# Side-chain requirements of a nanobody against a YolD-like protein

This site on a YolD-like family protein from Bacillaceae poses a mixed chemical problem. A run of glutamates at the end of a helix lies beside strands where nonpolar side chains mingle with lysines, so a binder must accommodate both signs of charge as well as exposed hydrocarbon. The binder here is a 118-residue nanobody (VHH). All structures and binding outcomes are computational estimates, and none has been measured.

Target sequence: MAKKEIASKKKEPKHPSRDEFELEELAATLTEAMEEEVYKTFSVYKHDEPLSGMVIKMDANTKLIHIKDKFMNVHKIHFLDILNVSLVEG

Starting nanobody: QVQLVESGGGMVQPGGSLRLSCAASGFPIRDRILSWVRRAPGKGPEWVSTITSRRGRKNYADSVKGRFTISRDNAKNTLYLQMNSLKPEDTALYYCAAFDTETDENHWGQGTQVTVSS

Here is the predicted structure of the unmutated complex.
Amino acid sequence: MAKKEIASKKKEPKHPSRDEFELEELAATLTEAMEEEVYKTFSVYKHDEPLSGMVIKMDANTKLIHIKDKFMNVHKIHFLDILNVSLVEG
Amino acid sequence: QVQLVESGGGMVQPGGSLRLSCAASGFPIRDRILSWVRRAPGKGPEWVSTITSRRGRKNYADSVKGRFTISRDNAKNTLYLQMNSLKPEDTALYYCAAFDTETDENHWGQGTQVTVSS
């Protein structure tokens, strides 16, 4: 905690660091959710609350994942900012 | 030219039933995410139900679960909402919406009025 805060105080990364295997798993998970047309819960970097929605598009040019929520809004979230994808309970 | 036309609204007593229809033209409904949204007097839009395009998965707001059933007939290019056990709280203008994945926008119909009153 203190070491991490000191080391990154003025150079907070734009996106969290993850290895290539983790990113490949994330991409596969997002692709499957989009193909199955199911709602998922997304943990998003620097967001206080998780996002519940359906992946409707993965834009390779912008690296943005388009997530449609149940309130009829579309959220465009950078692929690298998606920390976790989990099942929607309910 | 995309067009959605709702019908089937009317006045009904509490406990009654209605079936709403949404006739689509200009696109195959199987290629869109289709929703019912309602707007009660003095309130903002409230999502009611969605049926997904390829898988046909159905989702409902908690307030209507068990009472309303969304369905579609791809051959007639028509979306439906069967509403049973209607309550005064269900009184609203009901819209259908078709979500366009290329634009990230919903296309809306004009709405059909449902009034549940003694």
């Amino acid at each position: 905690m203190a070491k991490k805060e000191i080391a990154s105080k003025k150079k907070e990364p734009k996106h969290p660091s993850r290895d290539e295997f983790e990113l490949e798993e994330l991409a596969a998970t997002l692709t499957e959710a989009m193909e199955e047309e199911v709602y998922k819960t997304f943990s998003v970097y620097k967001h206080d609350e998780p996002l519940s929605g359906m992946v409707i598009k993965m834009d390779a040019n912008t690296k943005l994942i388009h997530i449609k929520d149940k309130f009829m809004n579309v959220h465009k979230i950078h692929f690298l900012d998606i920390l976790n994808v989990s099942l929607v309970e309910g | 030219q995309v067009q959605l036309v709702e019908s089937g609204g009317g006045m009904v007593q509490p406990g009654g039933s209605l079936r709403l229809s949404c006739a689509a033209s200009g696109f195959p409904i199987r290629d869109r995410i289709l929703s019912w949204v309602r707007r009660a007097p003095g309130k903002g839009p409230e999502w009611v139900s969605t049926i997904t395009s390829r898988r046909g998965r159905k989702n409902y707001a908690d307030s209507v679960k068990g009472r309303f059933t969304i369905s579609r007939d791809n051959a007639k290019n028509t979306l439906y909402l069967q509403m049973n056990s209607l309550k005064p709280e269900d009184t609203a203008l009901y819209y259908c919406a078709a979500f366009d994945t290329e634009t990230d926008e919903n296309h809306w119909g004009q709405g059909t009025q449902v009034t549940v009153s003694s």

Numbering is sequential along each chain, with no antibody scheme applied. Target residues are labelled as such, and all others belong to the nanobody. Each mutant is made from, and compared with, the working design, meaning the best design up to that point.

## CDR2, the glutamate run and the CDR3 flank

Put simply, Arg55Tyr with Arg57Gln is predicted to make the nanobody stick far less tightly. In the starting design, both CDR2 arginines form salt bridges with target Glu36, and they hydrogen-bond to the target backbone at Glu35 and Glu36, respectively. The mutant cannot be placed reliably on the target. Losing both positive charges beside an acidic patch is a likely cause, although the two mutations cannot be judged separately.

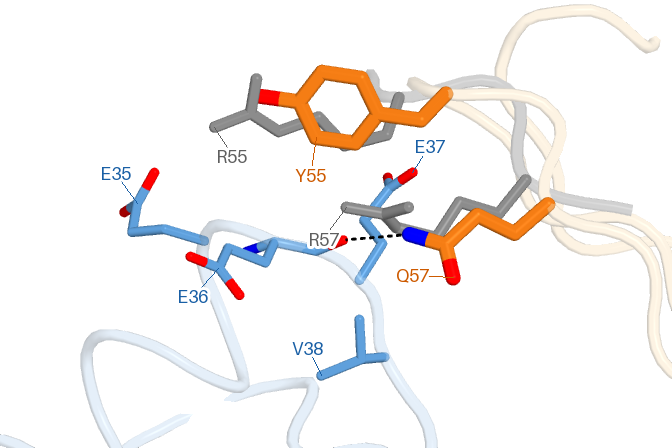
Arg55Tyr and Arg57Gln near target Glu35, Glu36, Glu37 and Val38, with old side chains in gray, new ones in orange and target residues in blue. In every panel, a dashed line is a polar contact in that particular model; the text goes by what most predictions agree on, which may be fewer bonds.

For Arg54His with Glu102Gly, predicted binding holds. His54 keeps a main-chain hydrogen bond to target Glu37 but gives up the arginine's salt bridge and packing there, along with its bonds to the backbone of target Met34 and Glu35. In CDR3, residue 102 only grazes target Lys57 in either form. Neither original side chain appears essential.

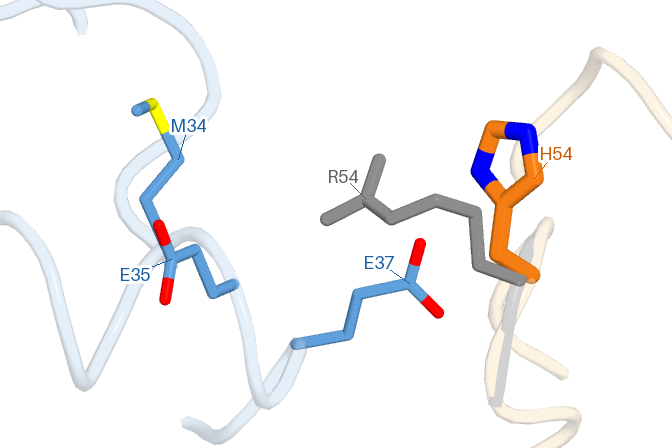
Arg54His beside target Met34, Glu35 and Glu37.

Introduced into the nanobody, Arg55Lys gives a computed affinity that is conserved. Lysine loses the hydrogen bond to the backbone of target Glu35, yet still lies against target Glu36 and Glu37 and forms a salt bridge with the former. Either long, cationic side chain seems to serve. The starting sequence remains the working design.

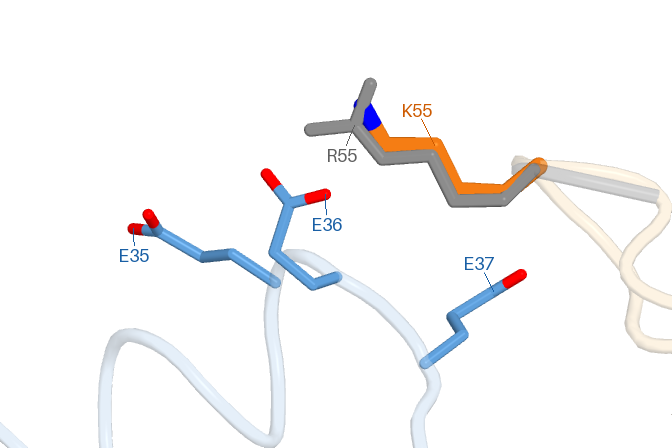
Arg55Lys beside target Glu35, Glu36 and Glu37.

Ser53Pro is predicted to make the nanobody stick more tightly. Serine's hydrogen bonds to target Glu37 give way to packing by the proline ring, and Thr101 gains contact with target Ile56. Proline restricts the backbone and may hold CDR2 in a suitable shape, which could outweigh the lost bonds. This mutant becomes the working design.

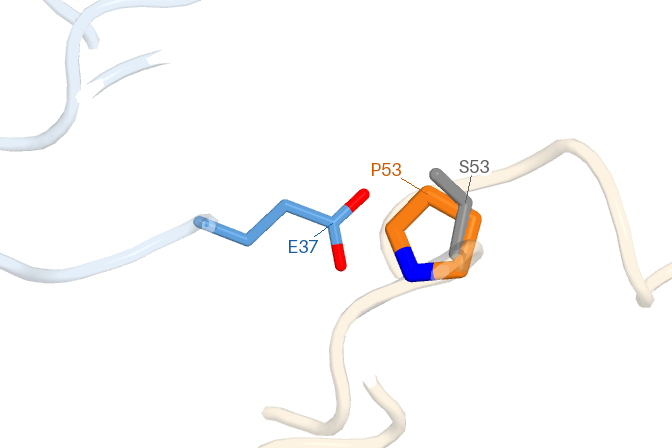
Ser53Pro next to target Glu37.

When Arg54Lys is combined with Asp104Glu, modelled binding improves. Lys54 retains the main-chain bond and packing at target Glu37, without the arginine's salt bridge or its bond to the backbone of target Glu35. In CDR3, Glu104 preserves the aspartate's hydrogen bond to target His66 and contact with target Val74, loses the salt bridge to target Lys76, and adds packing against target Ile56 and His66. Elsewhere, Arg57 settles against target Glu36, while Ser35 draws away from target Met72.

Glutamate's extra methylene may let it lie more snugly across the strands, but neither mutation is tested alone. Both are carried forward.

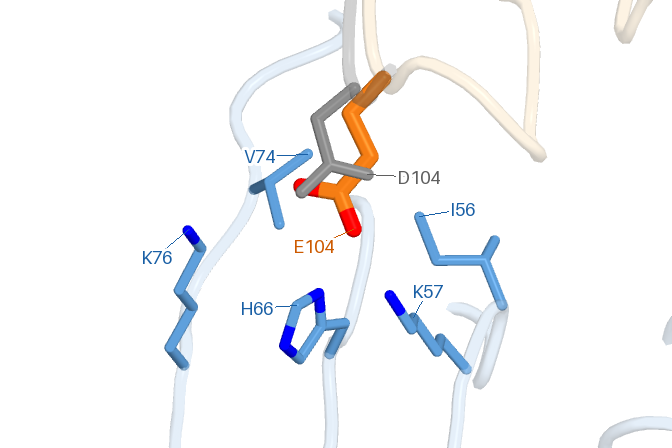
Asp104Glu among target Ile56, Lys57, His66, Val74 and Lys76.

Introduced into this working design, Arg57Tyr compromises the predicted affinity. Tyrosine still touches target Val38 but loses the salt bridge, backbone hydrogen bond and packing that arginine makes at target Glu36. A neutral ring appears to be a poor substitute for a guanidinium group that can engage both carboxylate and backbone.

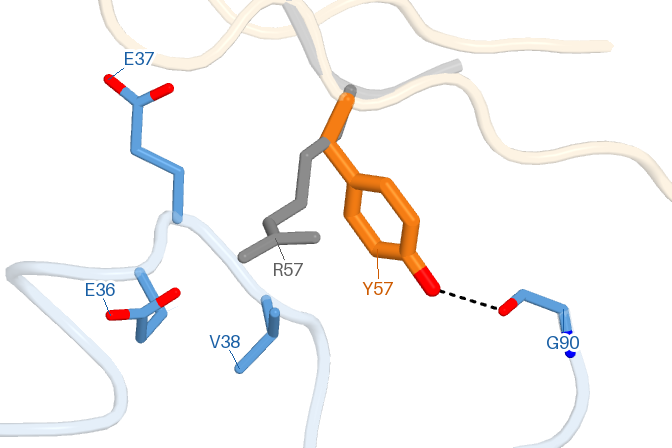
Arg57Tyr with target Glu36, Glu37, Val38 and Gly90.

Together, Ile33Trp and Arg57Met are expected to loosen the nanobody's hold. In CDR1, Trp33 exchanges isoleucine's contact with target Lys68 for contacts with target Met54 and Ile56. Met57 rests on target Glu37 and no longer engages target Glu36 or Val38. Ser35 regains target Met72 and Glu104 pairs with target Lys76, while Thr101 leaves target Ile56. The result fits a need for Arg57, although the tryptophan may also contribute.

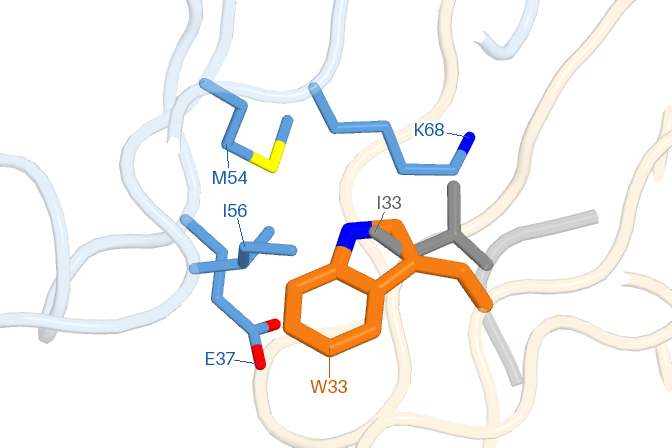
Ile33Trp with target Glu37, Met54, Ile56 and Lys68.

With Thr101Glu, computed binding holds. Both the old and new CDR3 side chains lie against target Ile56, but the glutamate also brings a negative charge close to target Glu37. Any repulsion seems to cost little, perhaps because solvent screens it. The working design keeps threonine.

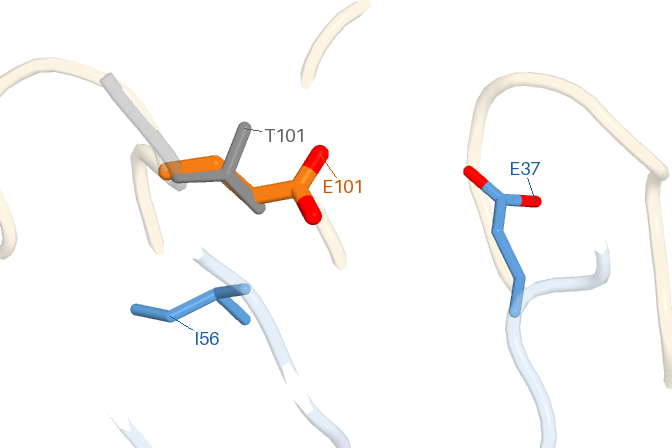
Thr101Glu near target Glu37 and Ile56.

Lys54Met gives a modelled affinity that is conserved. Methionine reproduces lysine's packing and main-chain hydrogen bond at target Glu37. A positive charge therefore seems unnecessary at this position, despite the acidic neighbor.

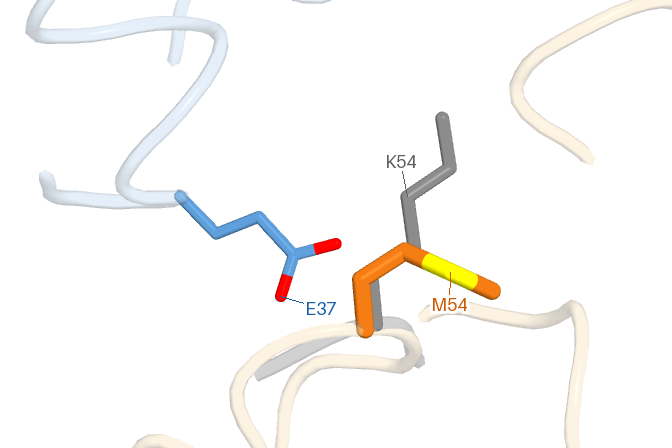
Lys54Met beside target Glu37.

Put simply, Lys54Asn with Ala98Phe is predicted to leave the nanobody sticking much as before. Asn54 keeps lysine's contacts with target Glu37 and adds a side-chain hydrogen bond to it. Ala98 only brushes target Met72, and Phe98 finds no lasting partner on the target. Every residue tried at position 54 retains the main-chain bond, which may explain the tolerance there. Lys54 and Ala98 stay in the working design.

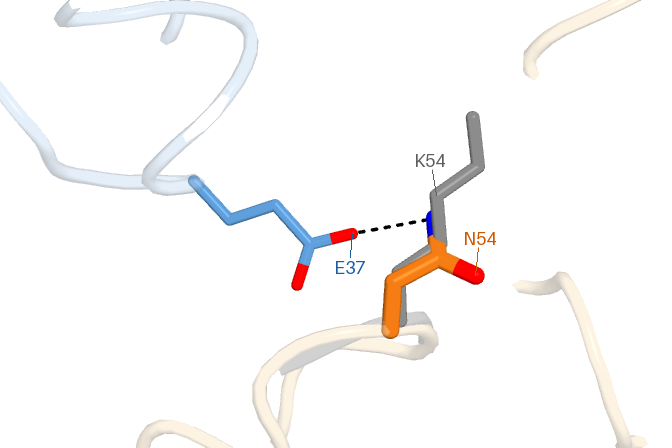
Lys54Asn beside target Glu37.

## The strand face around target Lys68 and Met72

In the case of Ser35Asp, predicted binding holds. Where the CDR1 serine scarcely reaches target Met72, aspartate presses against it and forms a salt bridge with target Lys68. Thr50 also gains a hydrogen bond to target Tyr39. The cost of stripping water from a carboxylate may cancel these gains, and the mutation is not retained.

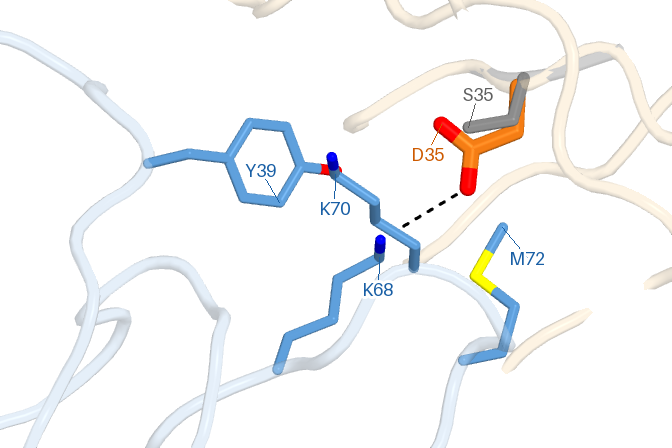
Ser35Asp with target Tyr39, Lys68, Lys70 and Met72.

Introduced into CDR1, Ile33Glu leaves the expected affinity about the same. Isoleucine's packing against target Lys68 becomes a salt bridge, and the glutamate both touches and hydrogen-bonds to target Tyr39, which loses its contact with Asn59 of the nanobody. The exchange appears roughly even, and the working design is unchanged.

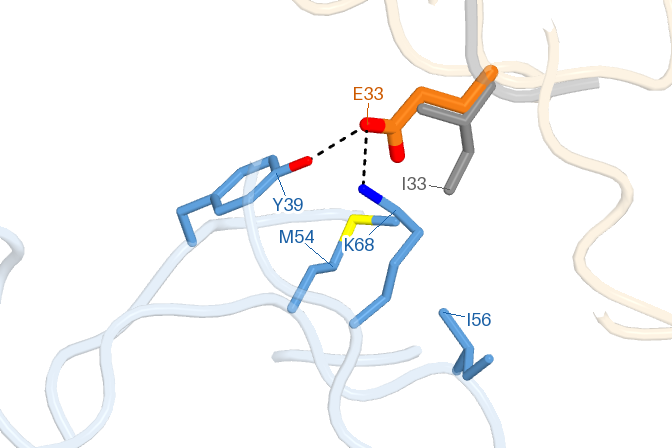
Ile33Glu with target Tyr39, Met54, Ile56 and Lys68.

Thr50Phe with Phe99Glu makes the nanobody stick far less tightly, according to the prediction. In the working design, Phe99 of CDR3 sits among target Ile56, Lys68, Met72 and Val74, whereas Glu99 offers only a salt bridge to that lysine. Thr50 has marginal contact with target Tyr39, while the larger Phe50 meets target Met54 and Met72.

The interface also rearranges. Trp47 reaches target Met72, Arg57 shifts toward target Glu37, Asn59 loses target Tyr39, and Glu104 loses target Ile56. Replacing a ring with a charge on a largely nonpolar patch is a plausible cause, but the bulk at position 50 could share the responsibility.

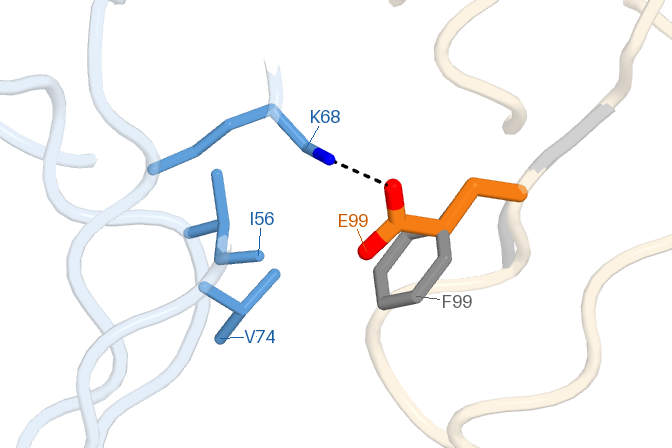
Phe99Glu with target Ile56, Lys68 and Val74, with the old binder superposed on the new pose.

For Phe99Trp, modelled binding worsens. The indole keeps phenylalanine's contacts with target Ile56, Lys68 and Val74 but misses target Met72. Thr101 and Glu104 both lose target Ile56, and Glu104 also loses its hydrogen bond to target His66. New contacts, from Ser35 to target Met72 and from Glu104 to target Lys76, apparently do not compensate. The larger ring may displace the neighboring part of CDR3, so size seems to matter as well as aromatic character.

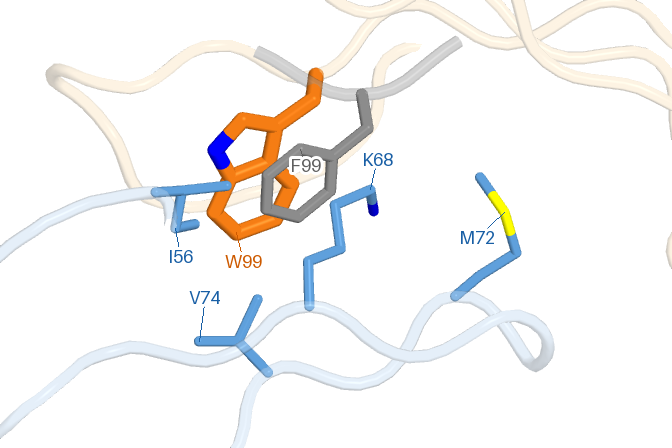
Phe99Trp among target Ile56, Lys68, Met72 and Val74.

Introduced into CDR3, Asn106Ala gives an improved predicted affinity. Both residues lie against target Met72, and the only added contact is a hydrogen bond from Thr50 to target Tyr39. A methyl group may suit methionine better than an amide that must shed water, although the contacts alone do not settle the reason. The mutation joins the working design.

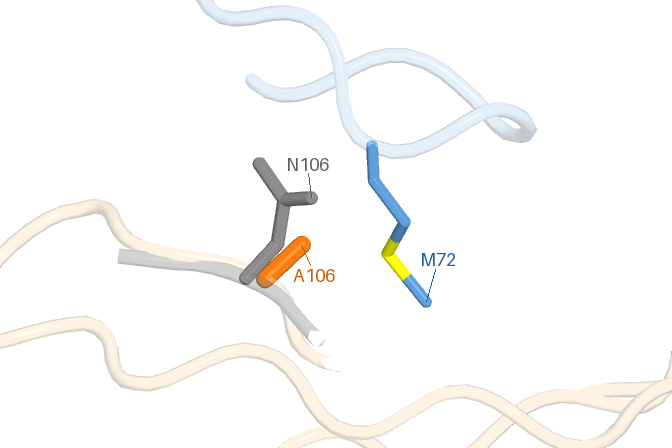
Asn106Ala next to target Met72.

Ser35Ile is predicted to make the nanobody stick less tightly. Isoleucine rests against target Met72, which serine hardly touches, so the contacts do not account for the loss. Since aspartate is tolerated here in the preceding working design, the bulkier, branched shape may be the difficulty. Serine is retained.

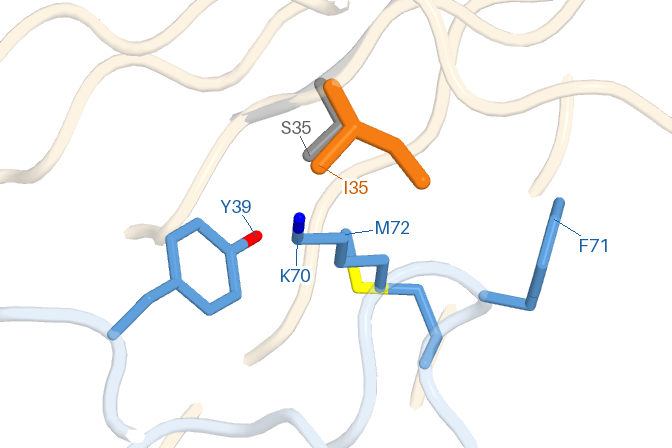
Ser35Ile with target Tyr39, Lys70, Phe71 and Met72.

## The whole interface

The best design overall carries Ser53Pro, Arg54Lys, Asp104Glu and Asn106Ala. Its predicted binding is far better than that of the starting nanobody, and its interface is modelled with confidence.

Final nanobody: QVQLVESGGGMVQPGGSLRLSCAASGFPIRDRILSWVRRAPGKGPEWVSTITPKRGRKNYADSVKGRFTISRDNAKNTLYLQMNSLKPEDTALYYCAAFDTETEEAHWGQGTQVTVSS

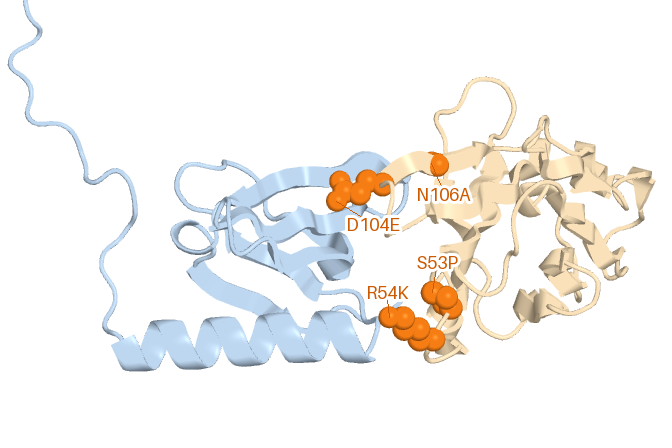
The final complex, with the target in pale blue, the nanobody in pale orange and the side chains that differ from the start as orange spheres.

At the glutamate run, the predictions favor long cationic side chains directed at target Glu36: arginine at position 57, and arginine or lysine at 55. Target Glu37 is held by Thr52 and the CDR2 main chain, with proline preferred to serine at 53 and considerable freedom at 54.

On the strand face, they favor a close nonpolar fit, with phenylalanine at 99 and alanine at 106, the latter joining Ala97 and Trp108 around target Met72. Glutamate at 104, favored in combination with Lys54, spans target Ile56, His66 and Val74. Framework residues Val37, Pro45 and Trp47 cover target Phe71, although no mutant tests them.

The predictions argue against removing the charge at 57, enlarging the ring at 99, pairing an acid at 99 with a bulky residue at 50, and placing isoleucine at 35. New salt bridges to target Lys68 bring no computed gain, so an added contact is not in itself a sign of a better design.